The binder, a nanobody, covers a surface of VP5 where a helix lies beside several strands and their adjoining loops, presenting both hydrophobic and polar side chains. All structures and outcomes described here are computational predictions that have not been tested experimentally.

Target sequence: MMFNIYAVRDVKVGFQSITIQPNDPVAARSFESTVINSDSVLFTHAEDFSLYRLGTWDSDTGHIIPEEMPVLILEARSCLQGGKKHV

Starting nanobody: QVKLEESGGGLVQAGRSLRLSCAASEHSFSDYNMGWFRQAPGKERESVAVIDTNTGITSYADSVKGRFTISRDNAKKTLYLQMNSLKPEDTAVYYCAAFLPFLPGFSSWGQGTQVTVSS

Predicted starting complex, target first:
């Protein structure tokens, strides 16, 4: 089964939080939920964080195909525009 | 923050089964990875079973593979652990935990439910 590989980029540290997700829309929704619901640095310092797709992973063969360059999917600050914080 | 409440623990004879439940209060329950952890007296807390919310991939501790099954019902906001062929070494406090996919180390924990397996 094919999955996409994602990581969160912190402009001050680099890429972190590598994970597998089925596709970009699902990854973006989960990232938004993480930003909104965590009360973490992703919320308090959202301007520093973004979600990137790094490549694909085939769970049947173990094969990984990286993107030529990481692909920006969503910026954390965009998740907070319009007052969407849930408390 | 998601609030988690475990139930279904108790005293049971070896070889029998129990089903643990973990109820969540959060409307975004489906956004969380979920897991069961356990801690026996004098031992470190250990991962028992985890289910990834978006991929459905499950993982199990070697000691429970083939005997325990993790599952979730997003409509009921409930996580389950079916524990079959219970052994005395399964005796522990079992904790439900919720983890956000993109924030390592961030977790919410229940208060735990005691499972005691007698021979």
């Amino acid at each position: 089964m094919m999955f996409n590989i994602y990581a969160v980029r912190d402009v001050k540290v680099g890429f972190q939080s590598i994970t597998i997700q089925p596709n970009d829309p699902v990854a973006a929704r989960s990232f938004e939920s993480t930003v909104i619901n965590s009360d973490s640095v992703l919320f308090t310092h959202a301007e520093d964080f973004s979600l990137y797709r790094l490549g694909t992973w085939d769970s049947d063969t173990g094969h990984i195909i990286p993107e030529e360059m990481p692909v920006l999917i969503l910026e954390a600050r965009s998740c907070l525009q319009g007052g969407k914080k849930h408390v | 923050q998601v609030k988690l409440e475990e139930s279904g623990g108790g005293l049971v004879q070896a070889g029998r089964s129990l089903r643990l439940s973990c109820a969540a209060s959060e409307h975004s329950f489906s956004d969380y990875n979920m897991g069961w952890f356990r801690q026996a007296p004098g031992k470190e807390r250990e991962s028992v079973a985890v289910i990834d919310t978006n991929t459905g991939i499950t993982s199990y501790a070697d000691s429970v593979k083939g005997r325990f099954t993790i599952s979730r019902d997003n409509a009921k906001k409930t996580l389950y652990l079916q524990m079959n062929s219970l052994k005395p070494e399964d005796t522990a406090v079992y904790y439900c935990a919720a983890f956000l996919p993109f924030l390592p180390g961030f977790s919410s924990w229940g208060q735990g439910t005691q499972v005691t397996v007698s021979s």

Residues are numbered sequentially along each chain, not by an antibody scheme. All edits are in the binder, and each variant is made from the parent sequence, meaning the best design up to that point.

N54F+L100H+L103Y+P104S alters CDR2 and CDR3. Binder Asn54 hydrogen bonds to target Gln21 and Ser30 and lies against Pro22 and Val26, while binder Leu100, Leu103 and Pro104 touch target Thr34, Ser40 and Ser17, respectively. The variant's predicted binding falls far below that of the parent sequence. No reliable bound arrangement emerges; losing the asparagine's hydrogen bonds may contribute, but the edits cannot be separated.

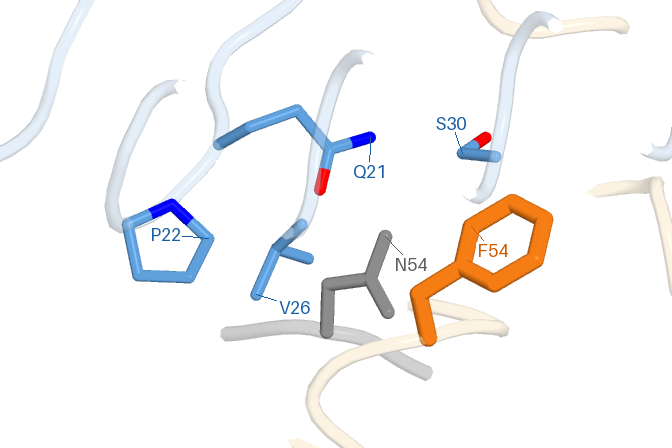
N54F near target Gln21, Pro22, Val26 and Ser30, with the old side chain gray, the new one orange and target residues blue. The close-ups each come from a single predicted structure, whose polar contacts are dashed; the text follows the consensus of the predictions, so the two can differ.

N54R+L100P+P101K+L103V replaces the same asparagine and leucines, along with binder Pro101, which grazes target Thr19, Gln21, Ser30 and Thr34. The change is predicted to hurt binding severely. The nanobody's placement becomes uncertain, perhaps because moving a proline reshapes CDR3 while long, charged side chains enter the interface.

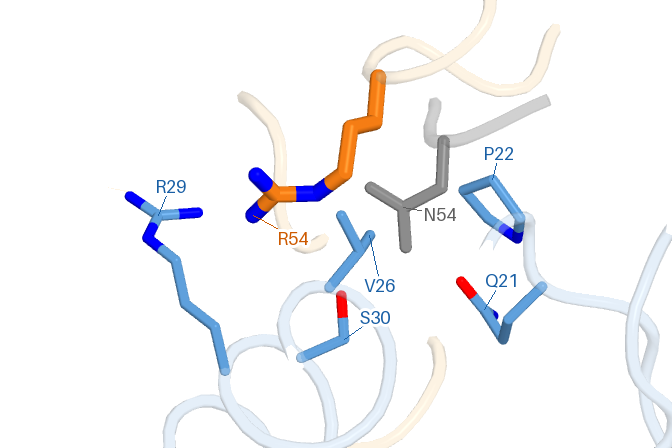
N54R, overlaid on the parent pose, near target Gln21, Pro22, Val26, Arg29 and Ser30.

F102S acts on binder Phe102, whose ring sits among target Val8, Thr19, Gln21, Ser30, Phe31, Thr34 and Leu51 and whose backbone hydrogen bonds to target Ser17. In this mutant, modelled binding is greatly diminished. No dependable pose remains, suggesting that the ring fills a largely hydrophobic pocket between helix and strands for which serine is too small and polar.

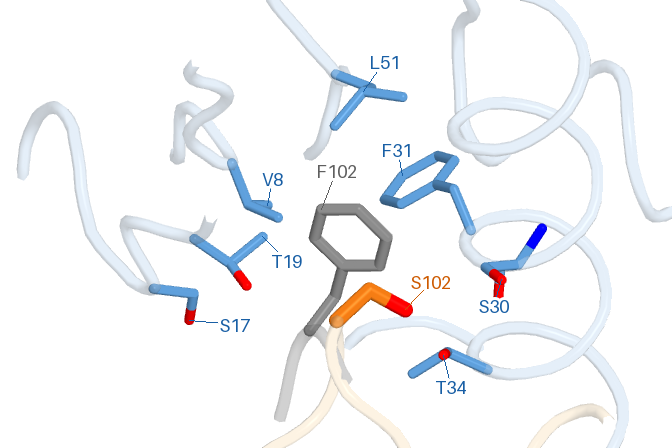
F102S, overlaid on the parent pose, among target Val8, Thr19, Phe31 and Leu51.

Here D31L+L100P+P101V+P104A is examined. Binder Asp31 forms a salt bridge with target Arg29 and a hydrogen bond to Ser33, and the replaced CDR3 residues lie by target Thr34 and Ser17. Predicted binding is sharply diminished. The complex is poorly defined, possibly through lost polar contacts, altered loop geometry or both.

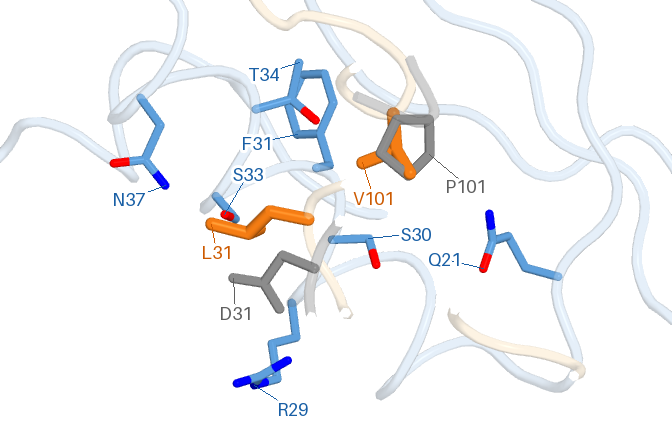
D31L+P101V, overlaid on the parent pose, near target Arg29, Ser30, Ser33 and Thr34.

F102S+F106Y replaces the pocket-filling ring together with binder Phe106, which has no consistent target contact. The variant's computed binding greatly underperforms that of the parent sequence. Again the nanobody has no clear placement, so the added tyrosine hydroxyl apparently cannot compensate for losing Phe102.

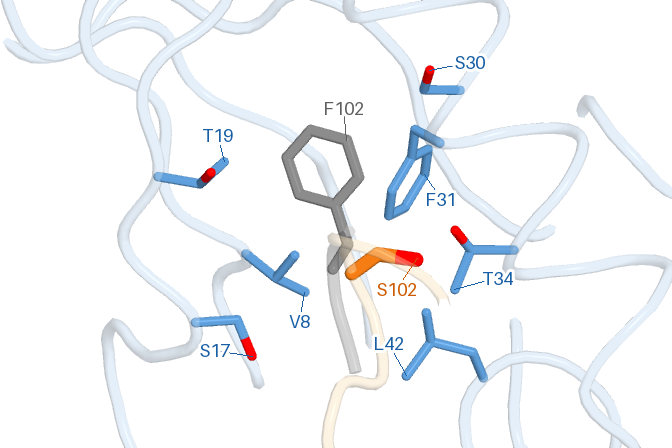
F102S, overlaid on the parent pose, near target Val8, Thr19, Phe31 and Leu42.

I57L+P104E changes binder Ile57, which touches target Phe3, and binder Pro104, which rests on target Ser17. The change is predicted to help binding, and this variant becomes the parent sequence. Leu57 reaches target Trp57 as well as Phe3, whereas Glu104 only brushes Ser17. Binder Thr55 gains contact with target Gln21, and target Thr34 trades its contact with binder Phe102 for a backbone hydrogen bond with binder Pro101. Leucine's branching may suit the aromatic patch better, although neither edit is tested alone.

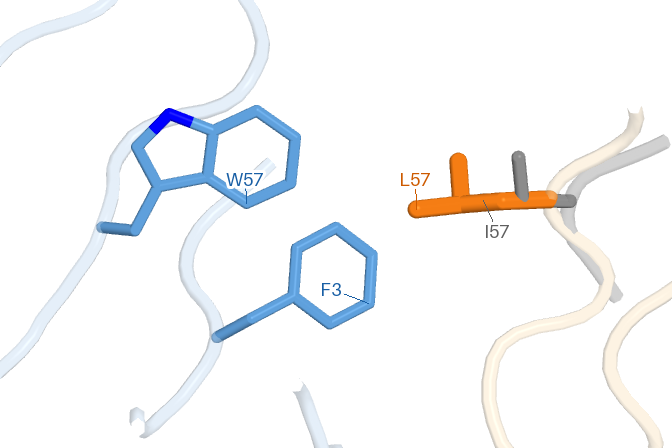
I57L beside target Phe3 and Trp57.

L100R replaces binder Leu100, which lies against target Thr34 on the helix. In this mutant, predicted binding is enhanced, and the edit is carried forward. Arg100 keeps that contact, extends to target Asn37 and hydrogen bonds to target Ser33, while binder Phe102 gains target Ala27. A long side chain with a polar tip probably suits this polar stretch of helix.

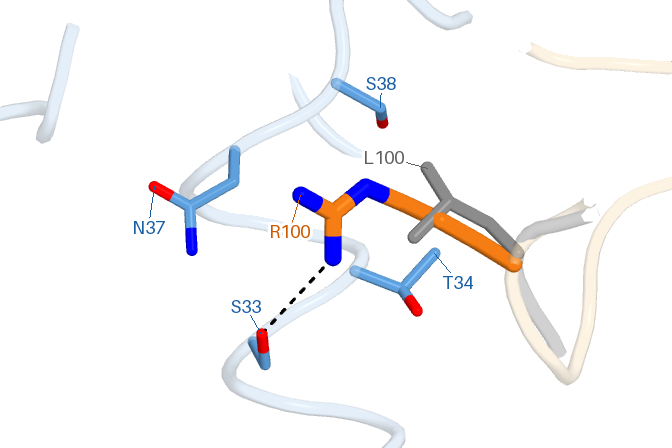
L100R beside target Ser33, Thr34, Asn37 and Ser38.

Here N33D is examined, at a CDR1 asparagine with no persistent target contact. Modelled binding is diminished by it. Binder Asp33 makes no regular contact either, so the contacts do not explain the result.

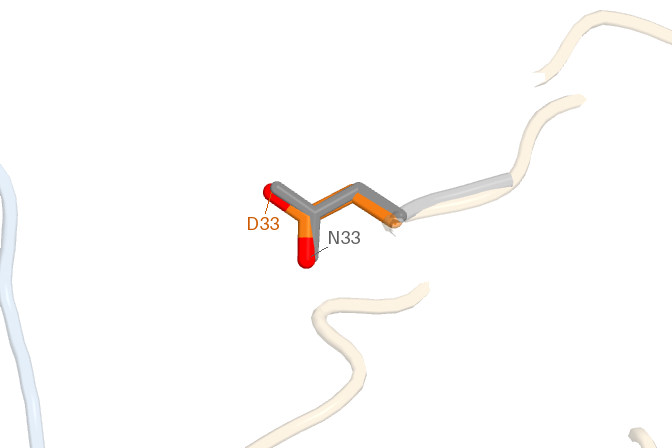
N33D, with no target residue close enough to be drawn.

N54S shortens binder Asn54, which bridges target Gln21 and Ser30 and touches Pro22 and Val26. The variant's expected binding underperforms that of the parent sequence. Ser54 retains only the hydrogen bond to Gln21, and binder Phe102 loses target Ala27. Serine seems too short to span the site as the amide does.

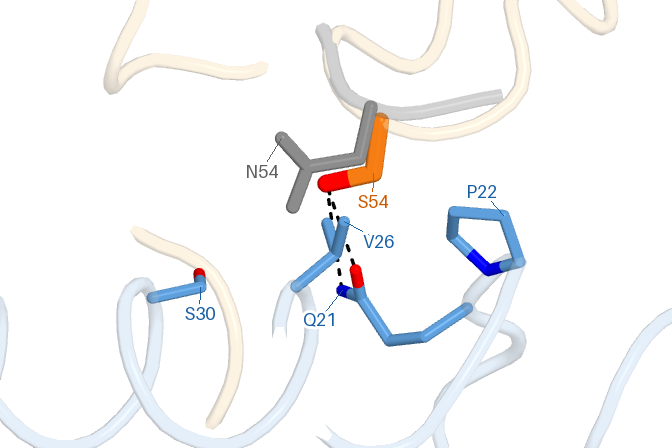
N54S beside target Gln21, Pro22, Val26 and Ser30.

N54V+L57M replaces that same bridging asparagine and binder Leu57, which lies on target Phe3 and Trp57. The change is computed to hurt binding badly. No trustworthy pose results. Valine's side chain cannot hydrogen bond, which may matter, but the methionine's share is unknown.

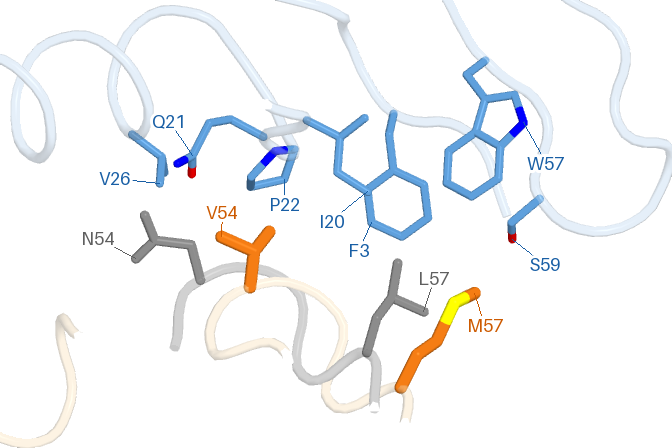
N54V+L57M near target Phe3, Gln21, Pro22, Val26 and Trp57.

T55L+L57W+R100H+F102S changes binder Thr55, which touches target Phe3, Ile20 and Gln21, along with the binder residues on the aromatic patch, against the helix and in the pocket. In this mutant, predicted binding is greatly diminished. The bound arrangement is unresolved. F102S alone has a similar effect, so little can be inferred about its companions.

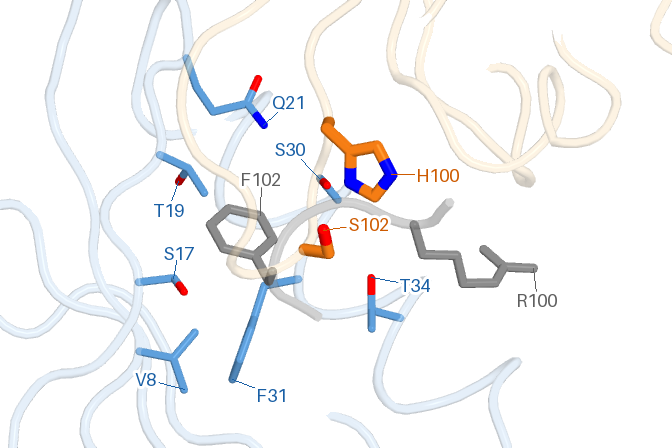
R100H+F102S near target Val8, Thr19, Ser30, Phe31 and Thr34.

Here S28T+T53V+T55V+R100L is examined. Binder Ser28 and Thr53 lack stable target contacts, Thr55 meets target Phe3, Ile20 and Gln21, and Arg100 meets target Ser33, Thr34 and Asn37. Computed binding is strongly diminished. Val55 loses Gln21, and Leu100 touches target Thr34, Asn37 and Ser38 without the Ser33 hydrogen bond. Binder Leu57 and Phe102 lose target Phe3 and Ala27, respectively. These losses may together outweigh new contacts from binder His27 to target Asn37 and binder Asp31 to target Ser33.

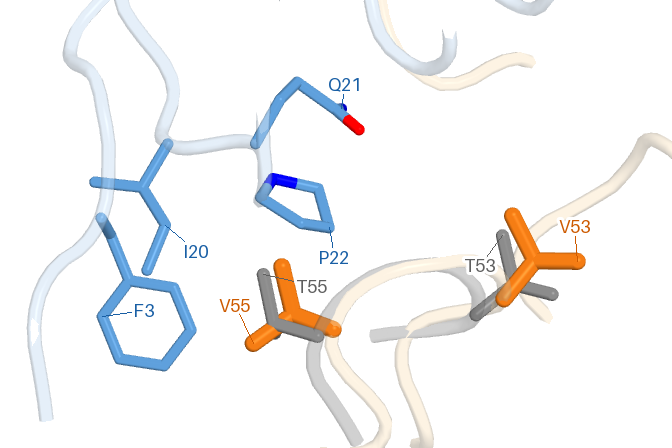
T53V+T55V near target Phe3, Ile20, Gln21 and Pro22.

P101D replaces binder Pro101, which rests on target Ser30 and makes a backbone hydrogen bond to Thr34. The variant's predicted binding falls far short of that of the parent sequence. No convincing pose is found. Proline probably stiffens the loop beside binder Phe102, whereas aspartate adds flexibility and a charge at the pocket's rim.

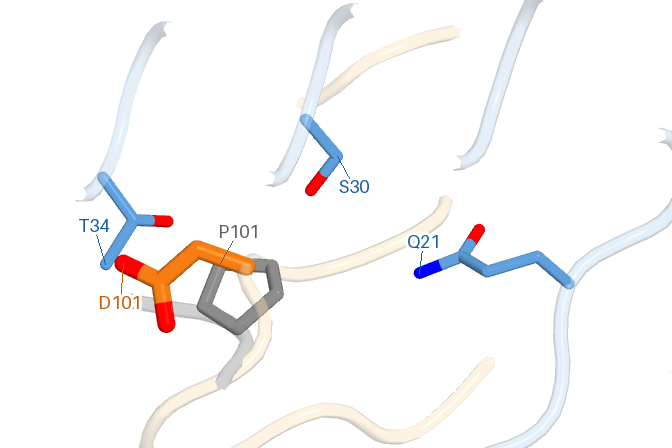
P101D, overlaid on the parent pose, near target Gln21, Ser30 and Thr34.

N54Y+F102V enlarges the binder residue bonded to target Gln21 and Ser30 and shrinks the one in the pocket. The change is expected to hurt binding severely. The nanobody cannot be placed reliably. Valine, though hydrophobic, may underfill the pocket, and tyrosine may crowd the asparagine's site.

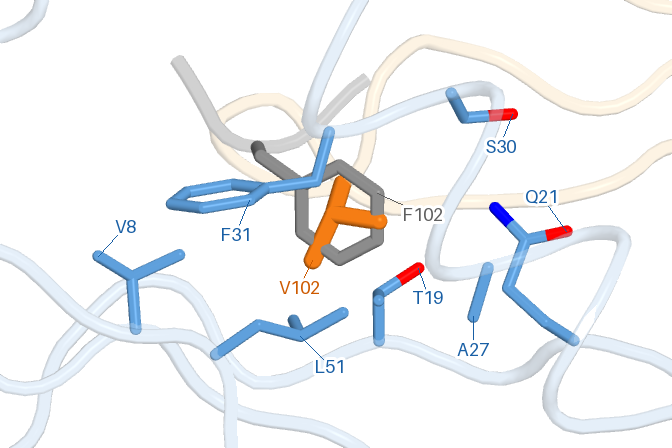
F102V among target Val8, Thr19, Ala27, Phe31 and Leu51.

N54L+T55Y+P101N+F102H alters the CDR2 pair around target Gln21 and the CDR3 pair at target Ser30 and the pocket. In this mutant, modelled binding is greatly diminished. No well-defined complex forms. Histidine may be too polar for the pocket, but positions 54 and 101 are each sensitive on their own.

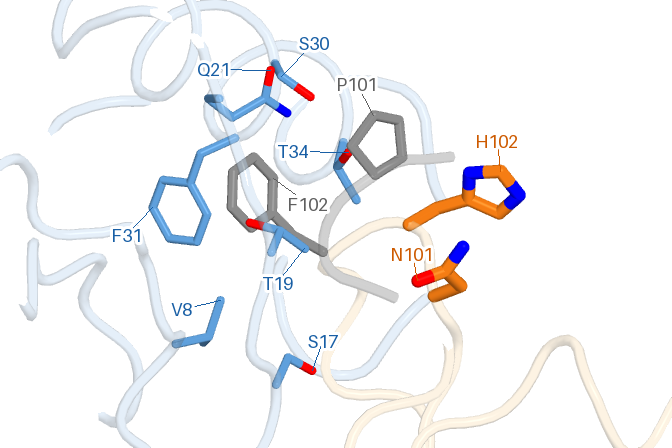
P101N+F102H near target Val8, Thr19, Ser30, Phe31 and Thr34.

Here D52N+T53V+F99K+G105S is examined, at binder positions that all lack sustained target contact. Predicted binding is enhanced, and the edits are retained. Of the new residues, only Asn52 engages the target, hydrogen bonding to the backbone of Ile20. Binder Glu104 now hydrogen bonds to both the side chain and backbone of target Ser17. Meanwhile, binder Asp31 and Arg100 lose their hydrogen bonds to target Ser33, and binder Leu103 leaves target Ser40. Unlike aspartate, asparagine can donate a side-chain hydrogen bond, which may help, but no single edit can be credited.

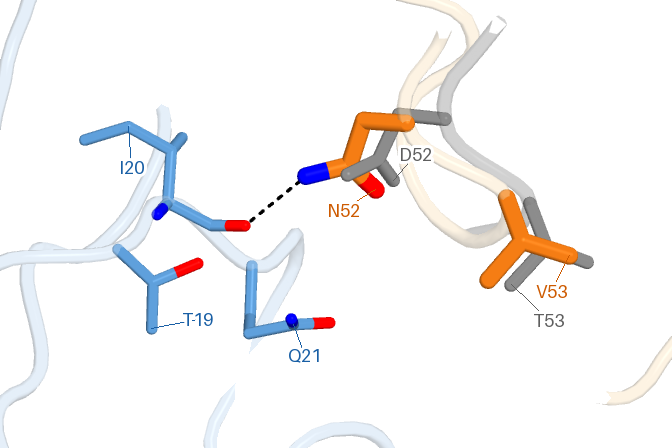
D52N+T53V near target Thr19, Ile20 and Gln21.

This variant is the best overall. It carries D52N+T53V+I57L+F99K+L100R+P104E+G105S, has a confidently modelled interface and is predicted to bind far better than the starting nanobody.

Final sequence: QVKLEESGGGLVQAGRSLRLSCAASEHSFSDYNMGWFRQAPGKERESVAVINVNTGLTSYADSVKGRFTISRDNAKKTLYLQMNSLKPEDTAVYYCAAKRPFLESFSSWGQGTQVTVSS

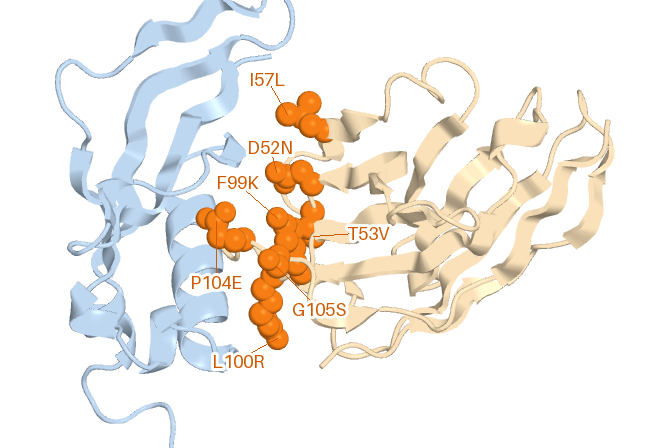
The whole final complex, with the target pale blue, the binder pale orange and side chains that differ from the start as orange spheres.

The predictions favor a binder built around a large hydrophobic ring, Phe102, in the pocket lined by target Val8, Thr19, Ala27, Phe31 and Leu51, with binder Pro101 beside it against the helix. In CDR2 they favor the amide of Asn54, bridging target Gln21 and Ser30. Less directly, they support Thr55 against target Phe3, Ile20 and Gln21, Leu57 on target Phe3 and Trp57, and Asn52 at the target Ile20 backbone. Along the helix, arginine is preferred to leucine at binder position 100, although its hydrogen bond to target Ser33 does not persist. Binder Leu103, on target Thr34 and Leu42, and binder Glu104, bonded to target Ser17, complete the interface.

The clearest things to avoid in the binder, according to the predictions, are a small polar residue at 102, aspartate at 101 or 33, and shortening Asn54 to serine. Bulky or hydrophobic replacements at 54, and valine or histidine at 102, also appear unfavorable, though they are seen only alongside other edits.